The starting design is an antibody Fv that sits against a mostly helical face of a bacterial acyl carrier protein, gripping it with the heavy chain. This post describes predicted structures and predicted binding, and nothing in it comes from an experiment.

Target: MNRSEIEATVKKIIVDKLGREESAITPEANFTADLGADSLDTVELIMEFEKQFNLNIPDTEAQNIQTVGDAINYIEANLK

Starting design: VH: QVQLVQSGAEVKKPGESVKVSCKASGYRFSFAEMHWVRQAPGQGLEWMGWILLLFPETQYNEKFKGRVTITADKSTSTAYMELSSLRSEDTAVYYCARGDRQFDYWGQGTTVTVSS VL: DIQMTQSPSSLSASVGDRVTITCKASQNIRKKLAWYQQKPGKAPKLLISSKTTLESGVPSRFSGSGSGTDFTLTISSLQPEDFATYFCQQVGSKLLTFGQGTKVEIK

Here is the predicted structure of the unmutated complex.
């Protein structure tokens, strides 16, 4: 699964959970500040990423996932 | 098999503090909000606040004017609620509750009696 | 603050009766409301989530309806084990609030 495919899946998950326009979902976008997620939304997104990509994201790594790019980077680095 | 097991009953005097514990099991502790809700004798339910340990983040009902502190310890999967400057009207059963703001699991309750 | 007003505050009914409890929100909360049952000396139990789905193990005689500001919990045929206090809870804001409760007593 290449980075472009990862990004497309991550964007779909974010649209489904937060209802934001795809154009707002950029790598720089912060889940809380830019996409309007509260902390529980963010936890639910992380758990959905774990489910869709069949990953286990440790608490310490989950704490570091603050932007869309952070999620894509983590998934790309751990999916391979 | 989610379980929330609270500490035992407390008897306090006005002006003292109380710290109630809630030991959780059966779920990923850091990824769920832990709420505290109280119920005075013969009264309804009153939400006090929550913690989401992952970040961490807390939110409090402003009614308590900073008298409540909610904390948690990941290593023991235990949440705590401390209420300071106790008054007789703080006499209540205190519950911990888990859920997405709809509480599907509750602790057994901890009776706190504040007698003057 | 979203205030939740339940009515009645108490009622008496017989086994087999249809019981309705209403809950009114001070502002529109869409369908963001939950119902709880509490028996004496016990913690509350979630009956109906804001998704209008019965929780696991809750008898089908319990149902919730409503949207906006006016909500109803219905027990279609009251049973002896339904003798309890019932609370609504709004989940439409970050400051969670409960109705004052409705005590259901069996005649």
């Amino acid at each position: 699964m290449n980075r472009s495919e990862i990004e497309a899946t991550v964007k779909k998950i974010i649209v489904d959970k937060l209802g934001r326009e795809e154009s707002a979902i950029t790598p720089e976008a912060n889940f809380t500040a830019d996409l309007g997620a509260d902390s529980l939304d963010t936890v639910e997104l992380i758990m959905e990423f774990e489910k869709q990509f069949n990953l286990n994201i440790p608490d310490t790594e989950a704490q570091n996932i603050q932007t869309v790019g952070d999620a894509i980077n983590y998934i790309e680095a751990n999916l391979k | 098999q989610v379980q929330l097991v609270q500490s035992g009953a407390e008897v306090k005097k006005p002006g003292e503090s109380v710290k109630v514990s809630c030991k959780a099991s059966g779920y990923r502790f850091s990824f769920a909000e832990m709420h505290w809700v109280r119920q005075a004798p013969g009264q309804g339910l009153e939400w006090m606040g929550w913690i989401l340990l992952l970040f961490p983040e807390t939110q409090y009902n402003e009614k308590f004017k900073g008298r409540v502190t909610i904390t948690a310890d990941k290593s023991t999967s235990t949440a705590y609620m401390e209420l300071s400057s106790l008054r007789s009207e703080d006499t209540a059963v205190y519950y911990c509750a888990r859920g997405d703001r709809q509480f599907d699991y509750w602790g057994q309750g901890t009776t706190v009696t504040v007698s003057s | 603050d979203i205030q939740m007003t339940q009515s009645p505050s108490s009622l008496s009914a017989s086994v087999g009766d249809r019981v309705t409890i209403t809950c009114k929100a001070s502002q529109n909360i869409r369908k963001k409301l939950a119902w709880y049952q509490q028996k004496p000396g016990k913690a509350p139990k979630l009956l109906i989530s804001s998704k209008t789905t019965l929780e696991s193990g809750v008898p089908s005689r319990f149902s919730g309806s409503g949207s906006g500001t006016d909500f109803t919990l219905t027990i279609s045929s009251l049973q002896p084990e339904d003798f309890a206090t019932y609370f609504c809870q709004q989940v439409g804001s970050k400051l969670l609030t409960f109705g004052q409760g409705t005590k259901v007593e069996i005649k």

Heavy- and light-chain residues carry the prefixes H: and L: and are numbered sequentially along each chain; unprefixed residues belong to the target. CDR-H1 lies over Val43, Ile46 and Met47 and reaches the acidic Glu50 and Asp59. CDR-H2 spans Ser39 to Gln63, while CDR-H3 sits by Asp38 and Leu40. Each step is compared with the baseline, the best design so far.

## Step 1: L:Gly92

Q: L:Gly92, in CDR-L3, has no lasting contact with the target. What does L:Gly92→Leu do?

A: The substitution is predicted to be neutral. Leucine finds no steady partner either, so the baseline stays.

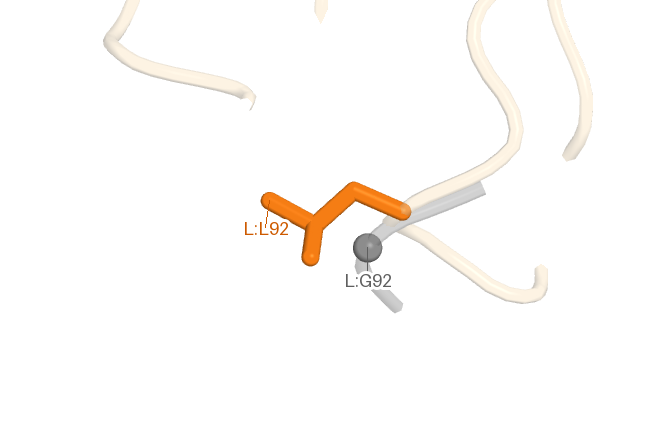
L:Gly92→Leu, with no target residue near enough to draw; close-ups show old side chains in gray, new ones in orange and target residues in blue. Each close-up shows one of several predicted models, with close polar atoms joined by dashes; the text follows the consensus of the predictions, so the two can differ.

## Step 2: H:Arg28

Q: H:Arg28, in CDR-H1, forms salt bridges with Glu50 and Asp59 and hydrogen-bonds to the Ile57 backbone. How does H:Arg28→Met fare?

A: It is expected to hurt badly, and the complex cannot be modelled with confidence. Methionine is long but uncharged, so it probably cannot replace arginine between two carboxylates.

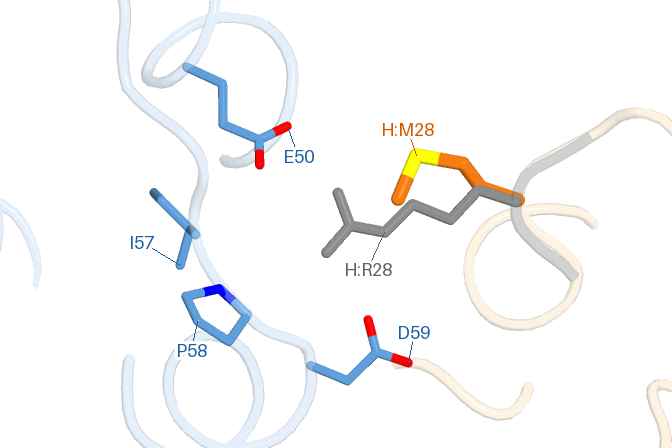
H:Arg28→Met laid onto the baseline pose, near Glu50, Ile57 and Asp59.

## Step 3: H:Phe31

Q: H:Phe31, in CDR-H1, rests on Val43, Ile46 and Met47. What comes of adding a hydroxyl with H:Phe31→Tyr?

A: The prediction is deleterious. Tyrosine touches the same residues, but H:Arg28 loses its salt bridge to Asp59 and H:Leu54 its packing against Gln63. The hydroxyl may fit this greasy patch poorly and shift the neighbouring contacts.

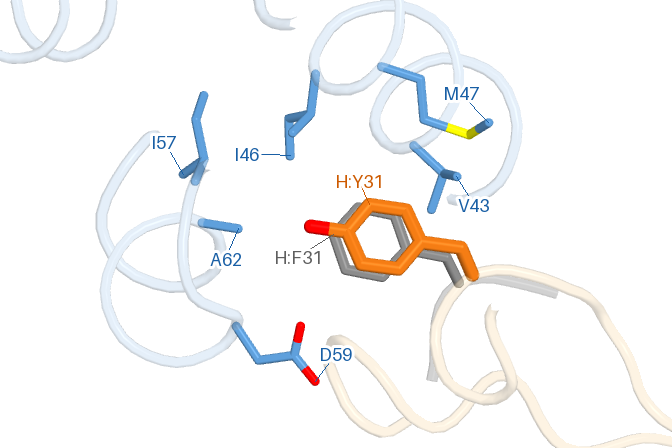
H:Phe31→Tyr beside Val43, Ile46 and Met47.

## Step 4: H:Phe31, H:Glu33 and H:Phe55

Q: H:Phe31 covers that hydrophobic patch, H:Glu33 grazes Leu40, and H:Phe55 in CDR-H2 lies against Ser39, Thr42 and Val43. What about H:Phe31→Tyr + H:Glu33→Tyr + H:Phe55→Thr?

A: Together they are predicted to be strongly deleterious, leaving no reliable pose. H:Tyr31 is already unfavorable alone, and losing the ring at H:55 may add to the damage, but the shares cannot be separated.

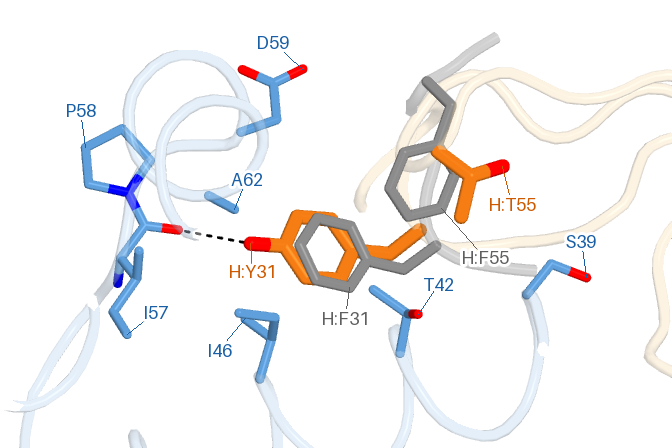
H:Phe31→Tyr and H:Phe55→Thr, with Ser39, Thr42, Ile46 and Asp59.

## Step 5: H:Leu52

Q: H:Leu52, in CDR-H2, leans on Ser39. What happens with H:Leu52→His?

A: Expect it to hurt severely: the antibody no longer has a convincing placement. A rigid, polar ring may be a poor fit so close to Leu40 and Val43.

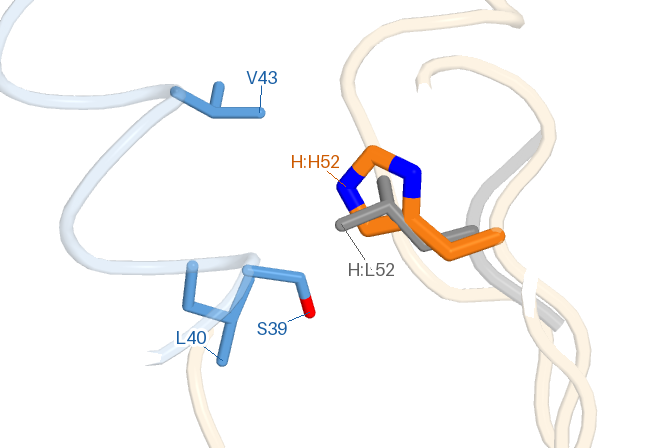
H:Leu52→His near Ser39, Leu40 and Val43.

## Step 6: H:Glu57

Q: H:Glu57, in CDR-H2, hydrogen-bonds to Ser39. H:Glu57→Gln keeps the shape and removes the charge, so what follows?

A: A strongly deleterious effect is predicted. Glutamine makes no steady target contact, though H:Phe31 picks up Asp59. A carboxylate is a stronger hydrogen-bond acceptor than an amide, which may matter here.

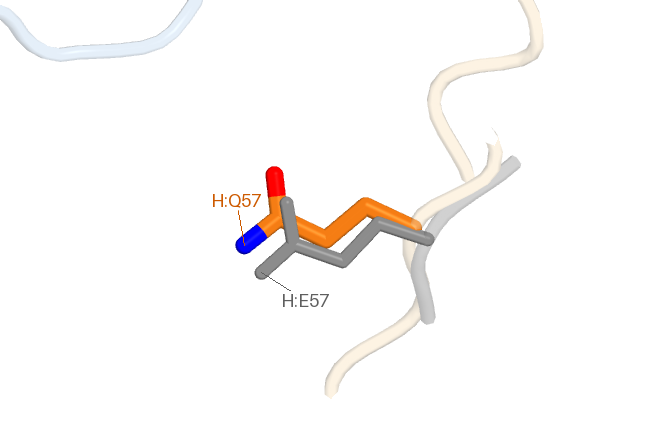
H:Glu57→Gln, with the old binder laid onto the new pose and no target residue close enough to draw.

## Step 7: H:Ala32, H:Asp100 and H:Arg101

Q: H:Ala32 has no steady contact. In CDR-H3, H:Asp100 touches Leu40 near the like-charged Glu44, and H:Arg101 pairs with Asp38. What does H:Ala32→Tyr + H:Asp100→Leu + H:Arg101→Lys do?

A: The set comes out neutral in the prediction and is not kept. H:Tyr32 reaches Met47, H:Leu100 meets Leu40 and Glu44, and H:Lys101 rests on Leu40. New packing and relief from repulsion may offset the lost salt bridge, or none of these may matter much.

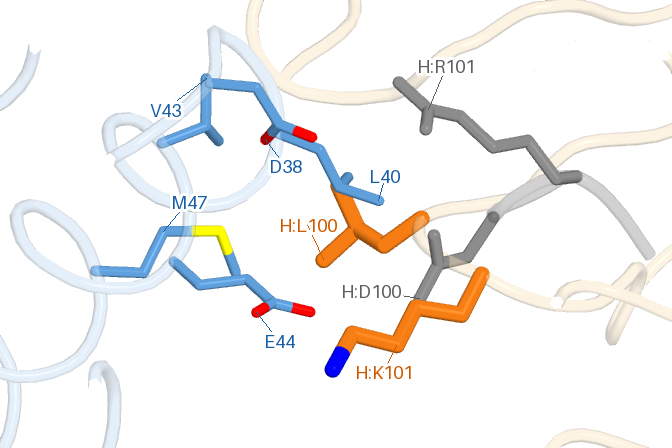
H:Asp100→Leu and H:Arg101→Lys, with Asp38, Leu40 and Glu44.

## Step 8: H:Phe55, H:Pro56 and L:Lys94

Q: H:Phe55 lies against Ser39, Thr42 and Val43, while H:Pro56 and L:Lys94 have no lasting target contacts. How does H:Phe55→Tyr + H:Pro56→Asp + L:Lys94→Gly fare?

A: It is predicted to be beneficial, and all three substitutions enter the baseline. H:Tyr55 keeps the same partners, and the other two positions still make no steady contact. These contacts do not explain the gain, and no single substitution can take the credit.

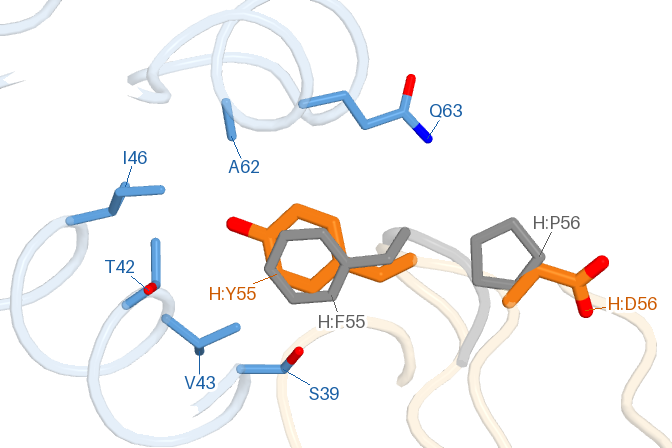
H:Phe55→Tyr and H:Pro56→Asp, with Ser39, Thr42 and Val43.

## Step 9: H:Phe31, H:Tyr55 and H:Glu57

Q: H:Phe31 and H:Tyr55 both press on the helix carrying Val43, and H:Glu57 bonds to Ser39. What is the effect of H:Phe31→Gly + H:Tyr55→Asp + H:Glu57→Thr?

A: The trio is expected to hurt greatly, and no trustworthy pose emerges. Removing both rings and the glutamate at once probably strips away too much of the interface.

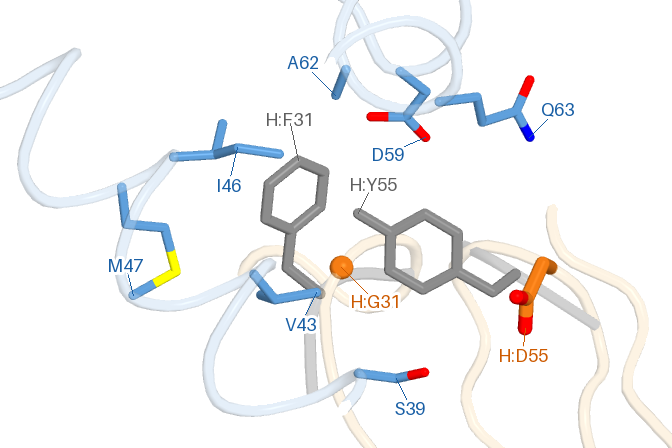
H:Phe31→Gly and H:Tyr55→Asp laid onto the baseline pose, near Ser39, Val43, Ile46 and Met47.

## Step 10: H:Tyr55, H:Glu57 and H:Asp100

Q: H:Tyr55 covers Ser39, Thr42 and Val43, H:Glu57 bonds to Ser39, and H:Asp100 sits near Leu40 and Glu44. What about H:Tyr55→Phe + H:Glu57→Asp + H:Asp100→Trp?

A: This combination is predicted to be deleterious. H:Phe55 keeps the ring's contacts, H:Asp57 bonds to and packs against Ser39, and H:Trp100 spreads over Leu40, Val43, Glu44 and Met47. More contact need not mean better predicted binding, and the cause of the loss is unclear.

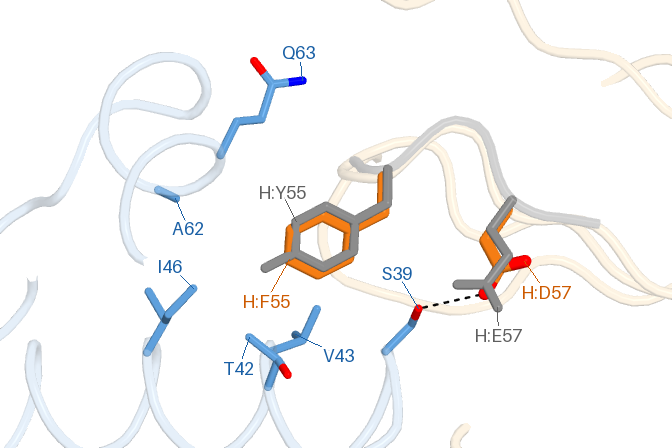
H:Tyr55→Phe and H:Glu57→Asp, with Ser39, Thr42 and Val43.

## Step 11: H:Arg101

Q: H:Arg101 forms a salt bridge with Asp38. What does H:Arg101→Lys do alone?

A: The predicted effect is neutral, and arginine stays. Lysine only brushes Asp38, suggesting that this salt bridge contributes little.

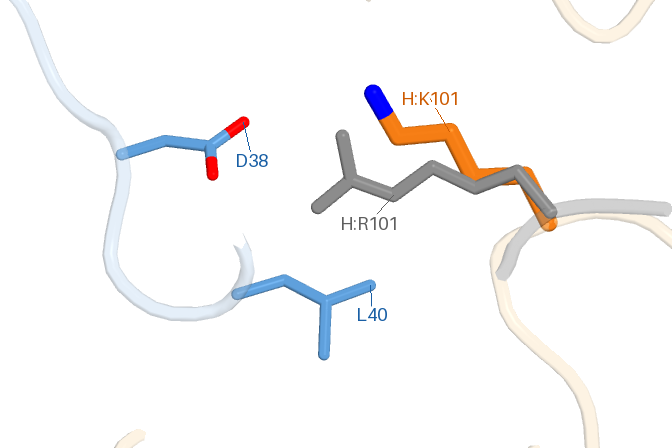
H:Arg101→Lys beside Asp38 and Leu40.

## Step 12: H:Leu52

Q: In the current baseline, H:Leu52 touches both Ser39 and Val43. How does H:Leu52→Lys fare?

A: It is predicted to be highly deleterious, with no dependable pose. Taken with histidine, this suggests that the site prefers a nonpolar side chain; a charge would be costly to bury against Val43.

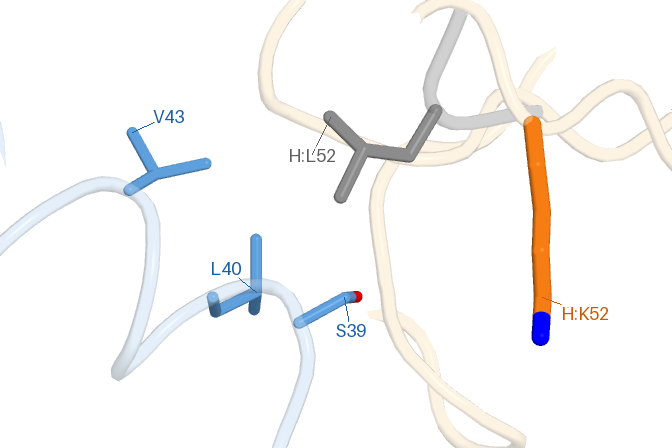
H:Leu52→Lys near Ser39, Leu40 and Val43.

## Step 13: H:Arg28

Q: H:Arg28 still links Glu50, Asp59 and the Ile57 backbone. What happens with H:Arg28→Tyr?

A: Tyrosine is expected to hurt a great deal, and the placement becomes uncertain. It can donate a hydrogen bond but, like methionine, lacks the positive charge this acidic spot seems to need.

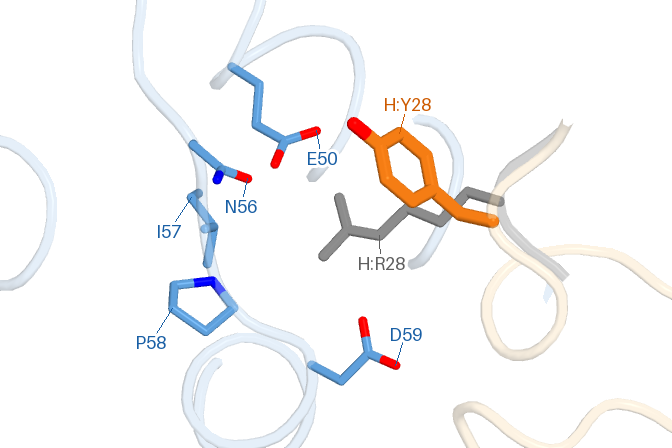
H:Arg28→Tyr laid onto the baseline pose, near Glu50, Ile57 and Asp59.

## Step 14: H:Tyr55

Q: H:Tyr55 lays its ring on Ser39, Thr42 and Val43. What comes of H:Tyr55→Arg?

A: The prediction is sharply deleterious, without a credible pose. A flexible, charged chain probably cannot cover this uncharged surface as a ring does.

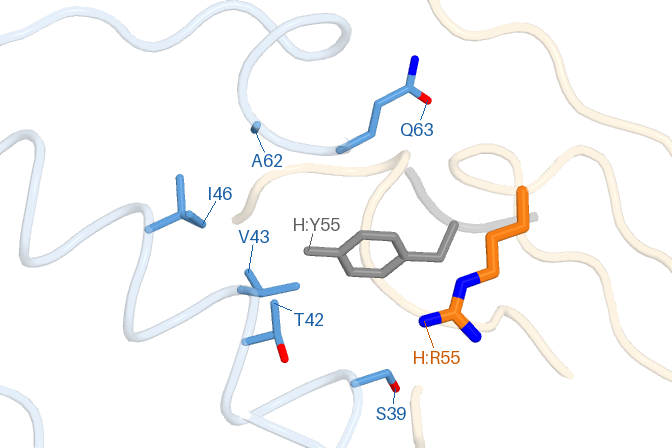
H:Tyr55→Arg beside Ser39, Thr42 and Val43.

## Step 15: H:Glu33

Q: H:Glu33, in CDR-H1, now rests against Leu40. What does H:Glu33→Val do?

A: It is expected neither to help nor to hurt, so glutamate remains. Valine also touches Leu40, implying that this contact needs no charge.

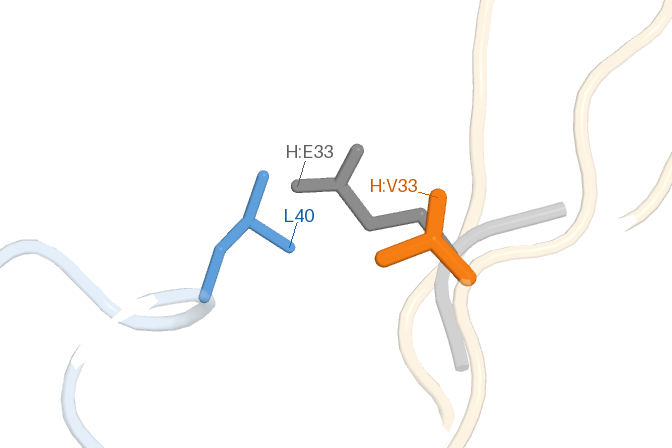
H:Glu33→Val next to Leu40.

## Step 16: H:Glu57

Q: H:Glu57 accepts a hydrogen bond from Ser39. How does H:Glu57→Asn fare?

A: Asparagine is predicted to be strongly deleterious. Yet it keeps a hydrogen bond to Ser39, and H:Phe31 gains contacts with Asp59 and Ala62, so the contacts alone do not explain the drop. Both amides fare badly, which points to the negative charge.

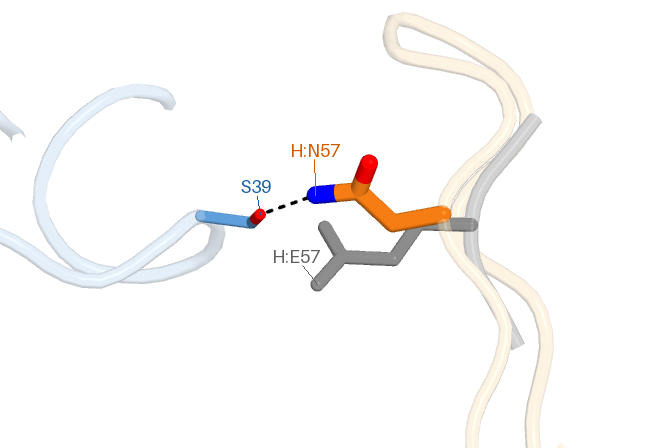
H:Glu57→Asn next to Ser39.

## Step 17: H:Ser30

Q: H:Ser30, in CDR-H1, hydrogen-bonds to Asp59. What is the effect of H:Ser30→Thr?

A: It is expected to help, and becomes the baseline. Threonine keeps the hydrogen bond and also packs against Asp59, so its extra methyl group likely makes the fit snugger.

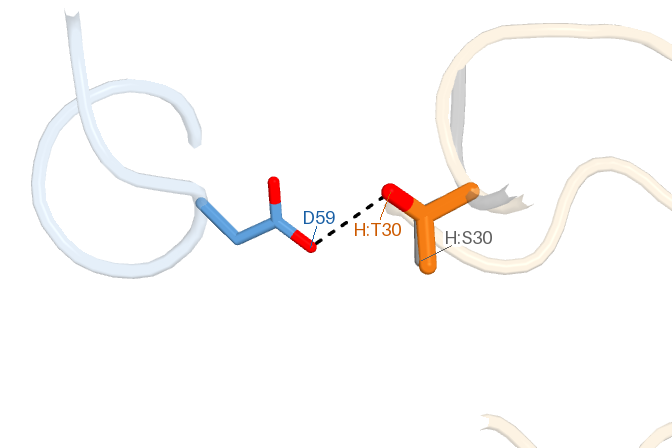
H:Ser30→Thr next to Asp59.

## What the target wants

The best design overall carries H:Ser30→Thr + H:Phe55→Tyr + H:Pro56→Asp + L:Lys94→Gly. It is predicted to bind better than the start, with moderate confidence in the modelled interface.

Final design: VH: QVQLVQSGAEVKKPGESVKVSCKASGYRFTFAEMHWVRQAPGQGLEWMGWILLLYDETQYNEKFKGRVTITADKSTSTAYMELSSLRSEDTAVYYCARGDRQFDYWGQGTTVTVSS VL: DIQMTQSPSSLSASVGDRVTITCKASQNIRKKLAWYQQKPGKAPKLLISSKTTLESGVPSRFSGSGSGTDFTLTISSLQPEDFATYFCQQVGSGLLTFGQGTKVEIK

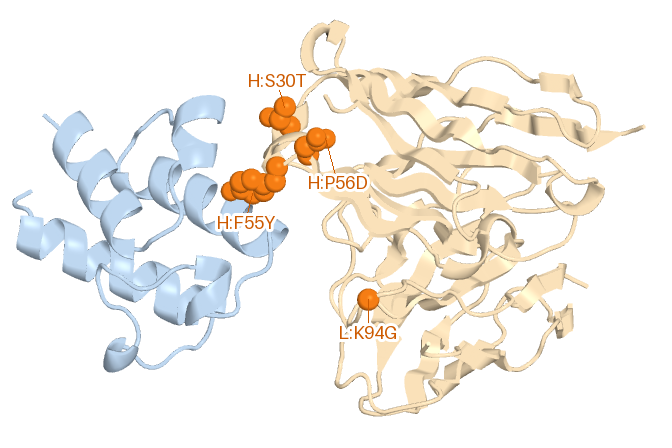
The final complex, with the target in pale blue, the binder in pale orange and side chains that differ from the start as orange spheres.

The predictions favor an interface carried by CDR-H1 and CDR-H2. Around Glu50 and Asp59, they favor arginine at H:28 and threonine's hydroxyl and methyl at H:30. Along the helix from Ser39 to Met47, they favor phenylalanine at H:31, nonpolar leucine at H:52 and an aromatic ring at H:55, with glutamate at H:57 facing Ser39. H:Leu54 and the framework's H:Lys74 also touch the target but are never varied.

H:33, H:101 and L:92 tolerate the single substitutions tried, and designs with extra packing from H:100 show no gain. The predictions argue against an uncharged residue at H:28 or H:57, a hydroxyl on the H:31 ring, a polar or charged side chain at H:52, and giving up the ring at H:55.